The surface that the binder covered was a patch of strands and loops, where exposed backbone and hydrophobic side chains lay beside a pair of glutamates. It belonged to the S-adenosyl-l-methionine hydroxide adenosyltransferase C-terminal domain-containing protein of a Chloroflexota bacterium. All structures and effects on binding here were computed predictions, reasonable guesses at best, and none was measured.

Target sequence: MGFPLTDFGEVITSVTTLPLPQPYQAADGSVVGHIIHIDSFGNLITDIKSNDLPQARQAITIEAGEQLIFGLSRTYAEGSGLLALIGSDGYLEIALKEGNASVFLDAQVGDEVRIR

Starting minibinder, 88 residues: MSLEEFKRRYRAARRNYVRQFRANAGDPELARRELDAYQEYQQRRLRRAIRRDGDAERWREIFREMTEVSRELERRVEELERRARRRQ

The predicted pose of the binder on its target:
């Protein structure tokens, strides 16, 4: 038996979705963005660019999926845990070391990510 | 969000926070900022969940757990701050 799309992928979440809002800076100085893509490893790609971040990158906090992530990583943290980093395309990404961030956070495209 | 799901996510967030705390324990100012951010965030989450549910009594046990953990974390950061002052 082959692998027709109807066996594996015909079920795509039907999308009557509104366009995602663009990132913005809230009155309290926080940056608000959204998950725009979840890759095949479960990493969360946001619409937040490196230029949208506060200059003191070690001091930022990131709120996503009821979790709090402190600072940006240049490498994955020791052991397991959530990380935030700037991906090759210049956007903020959220990953789970040795795991699936989208499953861990129960995250979906369109979910809010807030940087303080 | 159900009470059981809130508990699960809170405990996962607590484990993630403790990992970051250990990594930054040599920097008391950073540890203080991170604890303050963590406590503010968890309090916001709890208030929102109670408001949605409308039955604050159901949330007493997890509120008590969160309060006790917050007090322990506060003591740990205060100790780091005291040690830093003694070195000066």
């Amino acid at each position: 038996m082959g692998f027709p799309l109807t066996d594996f992928g015909e079920v795509i979440t039907s999308v009557t979705t509104l366009p995602l809002p663009q990132p913005y800076q809230a009155a309290d100085g926080s940056v608000v963005g959204h998950i725009i893509h979840i890759d095949s490893f479960g990493n969360l790609i946001t619409d937040i660019k490196s230029n949208d971040l506060p200059q003191a990158r070690q001091a930022i906090t990131i709120e996503a999926g009821e979790q709090l992530i402190f600072g940006l990583s240049r490498t994955y943290a020791e052991g397991s845990g959530l990380l935030a980093l700037i991906g090759s395309d210049g956007y903020l990404e959220i990953a789970l070391k040795e795991g699936n961030a989208s499953v861990f956070l129960d995250a979906q495209v369109g979910d809010e990510v807030r940087i303080r | 969000m159900s009470l059981e799901e809130f508990k699960r996510r809170y405990r996962a967030a607590r484990r993630n926070y403790v990992r970051q705390f250990r990594a930054n324990a040599g920097d008391p100012e950073l540890a203080r900022r991170e604890l303050d951010a963590y406590q503010e965030y968890q309090q916001r989450r709890l208030r929102r969940a109670i408001r949605r549910d409308g039955d604050a009594e159901r949330w007493r046990e997890i509120f008590r757990e969160m309060t006790e953990v917050s007090r322990e974390l506060e003591r740990r950061v205060e100790e780091l701050e005291r040690r830093a002052r003694r070195r000066q």

The first mutant carried R45Y. In the binder's second helix, Arg45 had rested against target Glu66 and formed a salt bridge with it. Bearing this substitution, the binder was predicted to bind less strongly than the start. No reliable pose emerged, and the loss of the charge pair was a plausible cause.

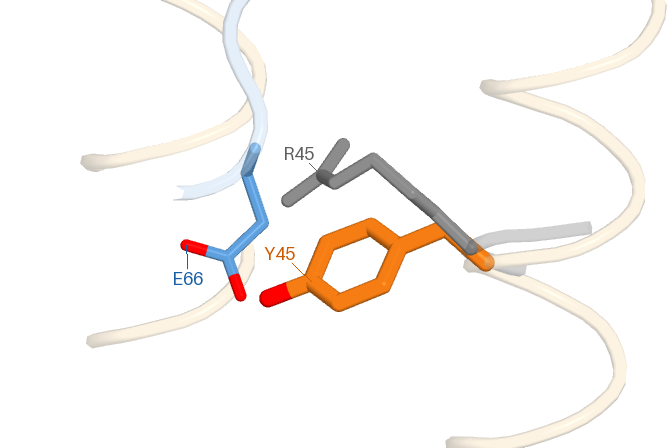
R45Y beside target Glu66, with the old side chain gray, the new one orange and target residues blue. Dashes in these pictures mark polar contacts in a single prediction; the text goes by what most predictions agree on, which may be fewer bonds.

A12Y changed a first-helix alanine that lay against target Phe104. The predicted call was reduced binding. The binder could not be placed with confidence, perhaps because a tyrosine ring needed more room than this spot offered.

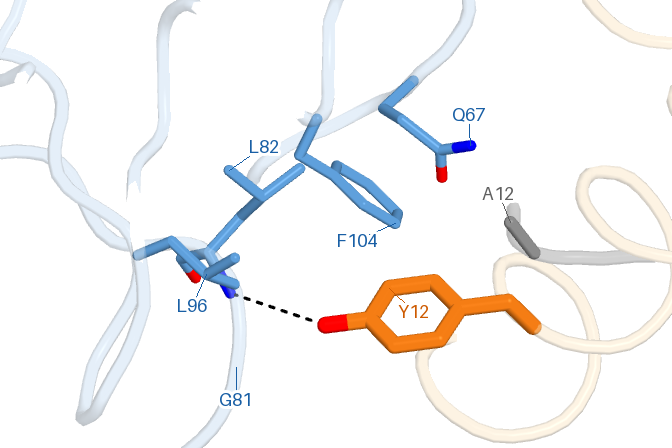
A12Y among target Gln67, Gly81, Leu82, Leu96 and Phe104.

Y17H replaced a first-helix tyrosine that leaned on target Phe70. This change tended to worsen modelled binding. The pose was uncertain, but the smaller, more polar histidine was presumably a poorer partner for the phenyl ring.

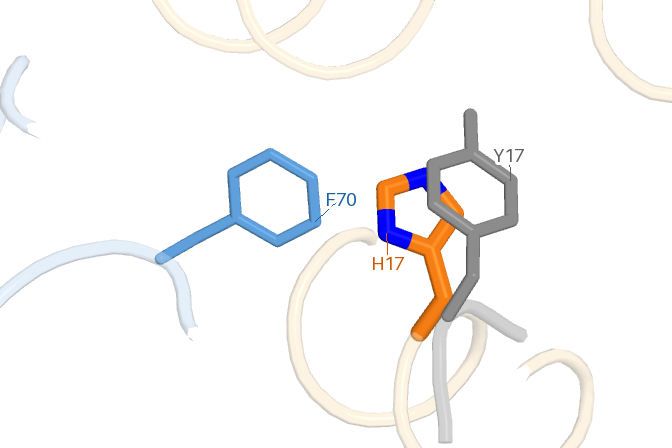
Y17H beside target Phe70.

R44Y altered a second-helix arginine that paired with target Glu63 while sitting near the like charge of target Arg116. In the prediction, it seemed to hurt binding. No dependable pose was found. Any relief from repulsion apparently failed to repay the lost salt bridge.

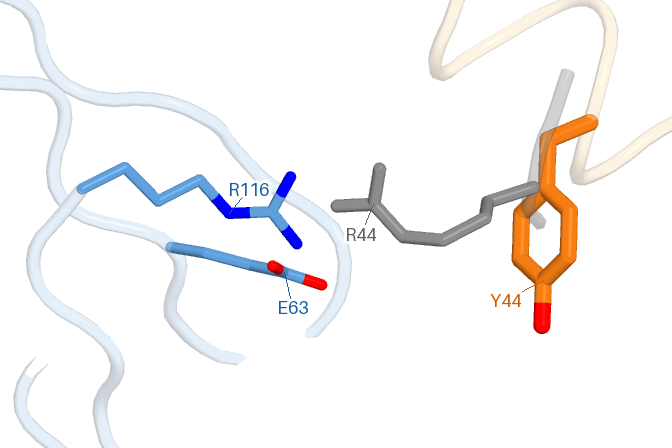
R44Y with target Glu63 and Arg116.

R9L, N16V, E34M and R45H came together. In the first helix, Arg9 had hydrogen-bonded with target Gly65 and Gln67, touched Glu66 and paired with Asp106, while binder Asn16 had bonded to the backbone of target Leu68. In the second, Glu34 had touched target Phe70 and Arg45 had paired with target Glu66. The combination was computed to reduce affinity, so the start remained the running best. The pose was unresolved, and although several polar links were at stake, no single change could be blamed.

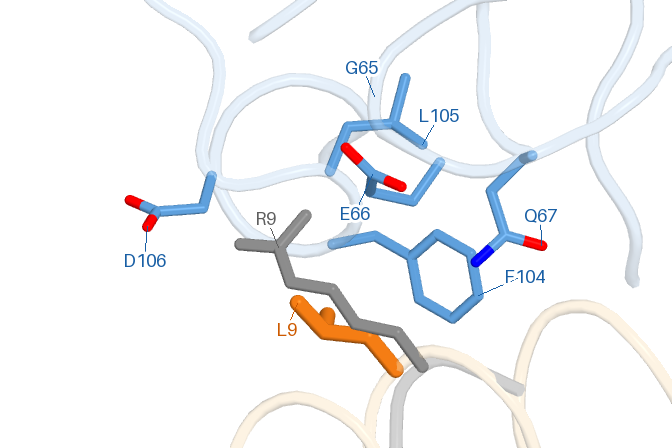
R9L, laid onto the earlier pose, with target Gly65, Glu66, Gln67 and Asp106.

Y41F removed the hydroxyl from a second-helix ring that sat on target Glu63, Glu66 and Leu68. With this substitution, the binder was predicted to bind more strongly, and it became the running best. Phe41 kept those contacts and added target Gln67. The site probably valued the ring itself, which could settle in without a hydroxyl to accommodate.

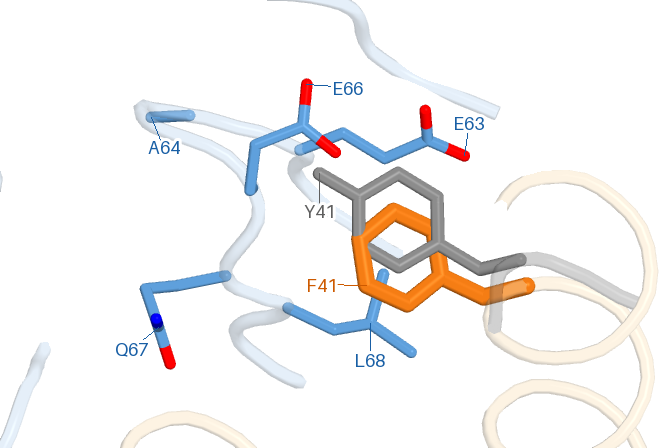
Y41F among target Glu63, Glu66, Gln67 and Leu68.

On that background, R45K exchanged the arginine paired with target Glu66 for another positive residue. The computed verdict was weaker binding. Lys45 still touched Glu66 and hydrogen-bonded to its backbone, but the salt bridge was gone. Arginine's reach and broad guanidinium group seemed to matter beyond charge alone.

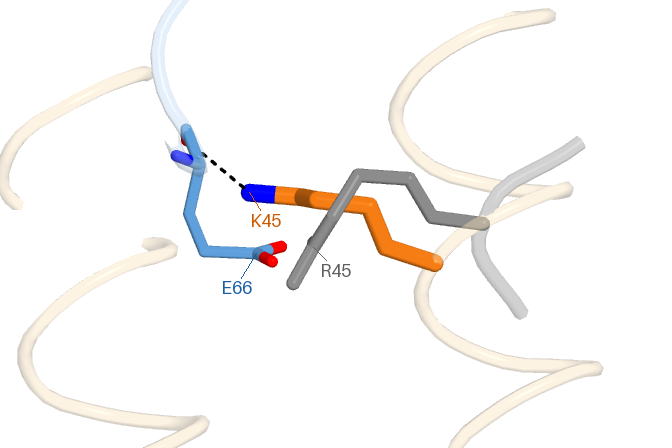
R45K beside target Glu66.

The next mutant combined R19K, Q20L, A37G and R44Q. First-helix Arg19 had lain on target Ser80 and Gly81, and its neighbor Gln20 on target Phe70. Second-helix Ala37 had grazed target Thr61, Leu68 and Phe70, and binder Arg44 had paired with target Glu63. Together, the changes greatly worsened predicted binding. No trustworthy pose remained. Losing a salt bridge and putting glycine in a helix could both have contributed, but neither was isolated.

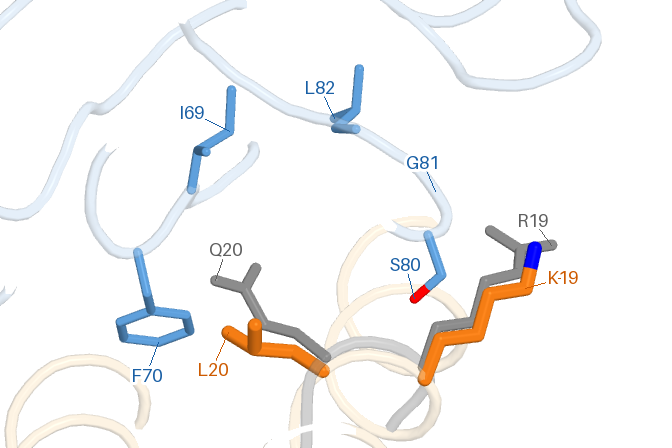
Q20L and R19K, laid onto the earlier pose, near target Phe70, Ser80 and Gly81.

A12S added a hydroxyl to an alanine that, in the running best, only brushed target Gln67 and Phe104. It seemed not to matter for predicted binding and was not kept. Ser12 gained a hydrogen bond to target Gln67, which may only have repaid the cost of shedding water. Unlike tyrosine, a small residue appeared to be tolerated here.

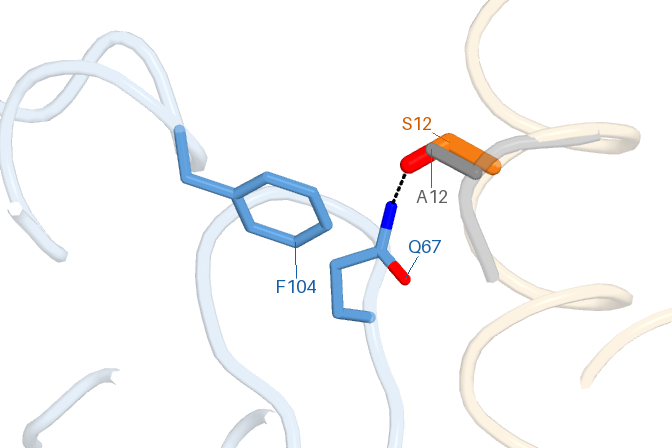
A12S with target Gln67 and Phe104.

F41N put a short amide in place of the ring lying across target Glu63, Glu66, Gln67 and Leu68. In the modelled complex, this was a strongly affinity-reducing change. The binder had no settled placement, consistent with a need for the broad packing surface that phenylalanine and tyrosine both supplied.

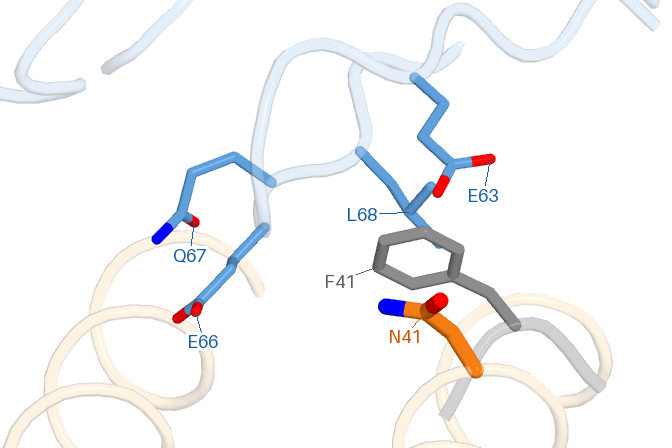
F41N among target Glu63, Glu66, Gln67 and Leu68.

R9H, E34D, Y38M and R45Y were tried as a set. Binder Arg9 had engaged target Gly65, Glu66, Gln67 and Asp106. In the second helix, Glu34 had touched target Phe70, Tyr38 had skimmed target Leu68 and Phe70, and Arg45 had paired with target Glu66. Bearing these changes, the binder was expected to bind less strongly. It took a different pose, in which His9 bonded to target Gln67 and met Leu82 and Phe104. Binder Asp34 bonded to target Thr61, both it and Met38 touched target Phe70, and Tyr45 found no lasting partner. The new contacts may not have offset the lost salt bridges.

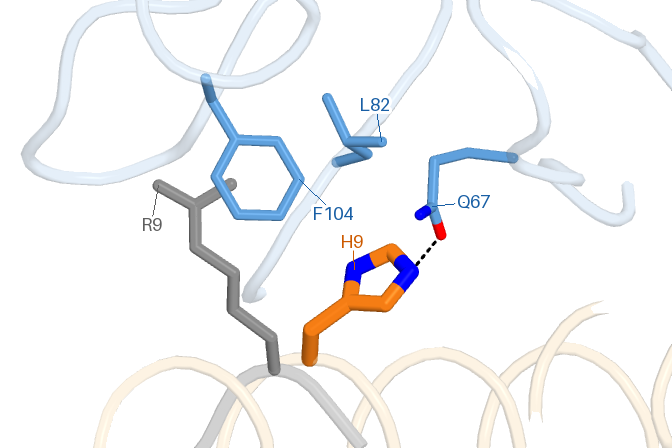
R9H, with the old binder laid onto the new pose, near target Gln67, Leu82 and Phe104.

Another mutant joined M1G, R9K, F41A and R44Q. The binder's terminal Met1 had touched target Glu66, as had Arg9 and Phe41 among their other contacts, while Arg44 had paired with target Glu63. The predicted call was sharply reduced binding. No convincing pose emerged. Removal of the ring was a reasonable suspect after F41N, although the other changes could have shared the blame.

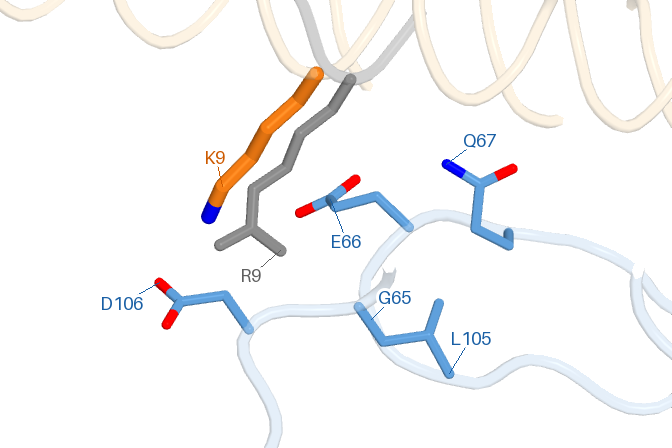
R9K near target Gly65, Glu66, Gln67 and Asp106.

R44K shortened the positive side chain that paired with target Glu63 near target Arg116. It tended to worsen computed binding. Lys44 held no steady contact. Elsewhere, binder Leu30 met target Ala59, while binder Arg9 lost its contacts with target Glu66 and Asp106. Lysine probably could not sustain the salt bridge, letting the binder shift.

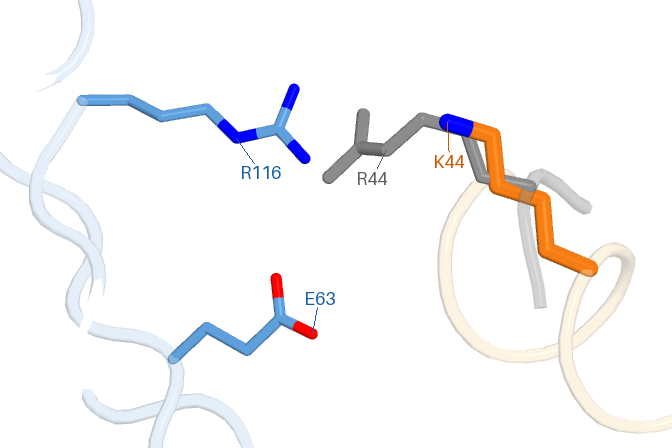
R44K with target Glu63 and Arg116.

E34Y replaced the second-helix glutamate that rested on target Phe70. In the prediction, it seemed to help binding greatly, and it joined Y41F in the running best. Tyr34 lay against target Phe70 and Gln58 and hydrogen-bonded to the latter's backbone. Binder Arg33 gained bonds to the backbones of target Ala59 and Arg116, and binder Ala37 met target Thr61, though Arg9 lost its salt bridge to target Asp106. A ring likely suited the hydrophobic neighbor better than a carboxylate, while also reaching a backbone partner.

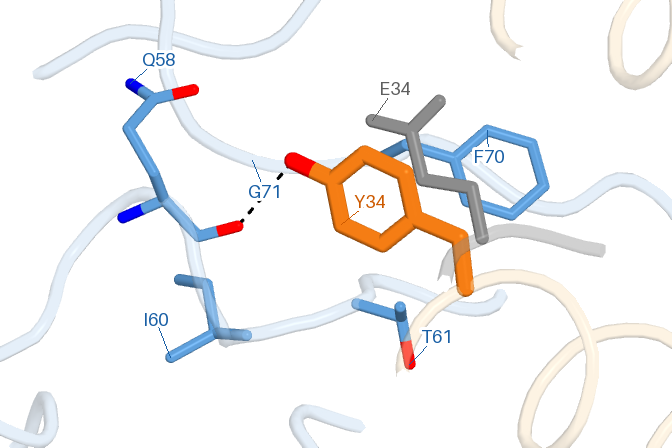
E34Y among target Gln58, Thr61 and Phe70.

N16L changed the first-helix asparagine that bonded to the backbone of target Leu68. This mutant was predicted to lower affinity and was set aside. Leu16 nestled against target Gly81, Leu82 and Phe104, but the hydrogen bond was gone, as was the one from binder Arg33 to target Arg116. In this background, the extra packing apparently did not cover those losses.

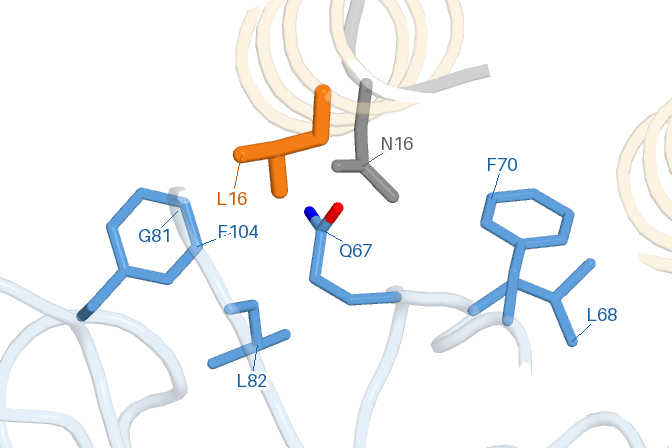
N16L among target Leu68, Gly81, Leu82 and Phe104.

R9N, N16L, V18E and R33H were then combined. Binder Arg9 had touched target Glu66 and made a backbone hydrogen bond with Gln67, Asn16 had bonded to target Leu68, and first-helix Val18 had no stable contact. Second-helix Arg33 had bonded to target Ala59 and Arg116. With these substitutions, the binder was predicted to bind more strongly and became the running best. Asn9 preserved the arginine's contacts, Leu16 again met target Gly81, Leu82 and Phe104, and Glu18 found no steady partner. His33 lay on target Ala59 and bonded to its backbone. Binder Arg19 also gained contact with target Ser80, and Tyr34 with target Thr61. Since N16L alone had fared worse, its companions presumably offset or altered its effect, but the contacts did not show which was responsible.

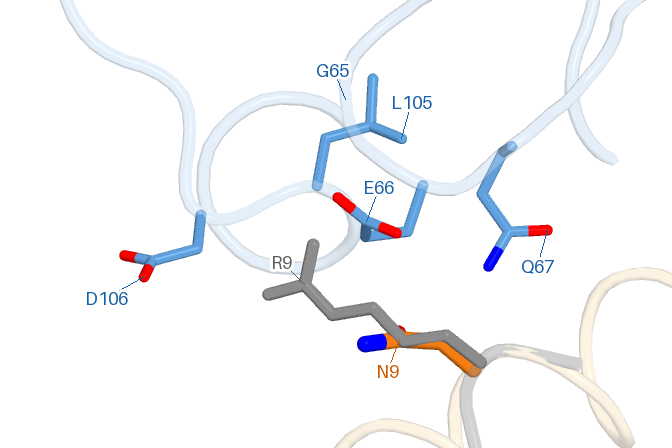
R9N near target Gly65, Glu66, Gln67 and Asp106.

That mutant was the overall best, carrying R9N, N16L, V18E, R33H, E34Y and Y41F. Its interface was modelled with confidence, and its predicted binding was far better than that of the start.

Final sequence: MSLEEFKRNYRAARRLYERQFRANAGDPELARHYLDAYQEFQQRRLRRAIRRDGDAERWREIFREMTEVSRELERRVEELERRARRRQ

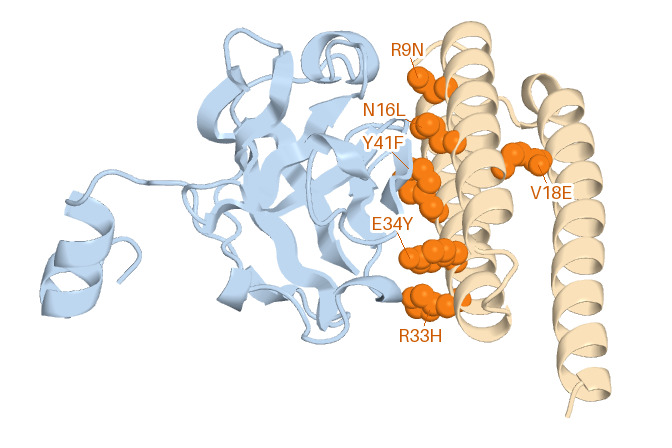
The final complex, with the target pale blue, the binder pale orange and side chains that differ from the start as orange spheres.

Overall, the predictions favored two aromatic anchors on the binder's second helix: phenylalanine at 41, across target Glu63, Glu66, Gln67 and Leu68, and tyrosine at 34, against target Phe70 and bonded to the Gln58 backbone. They also favored arginines at 44 and 45, facing target Glu63 and Glu66, where even lysine fell short. On the first helix, they preferred tyrosine to histidine at 17 and a small side chain at 12. Position 9 accepted asparagine in combination, and leucine at 16 appeared in an improvement only alongside other changes. The things to avoid, by these predictions, were bulk at 12, loss of the ring at 41 and replacement of either arginine facing the target's glutamates.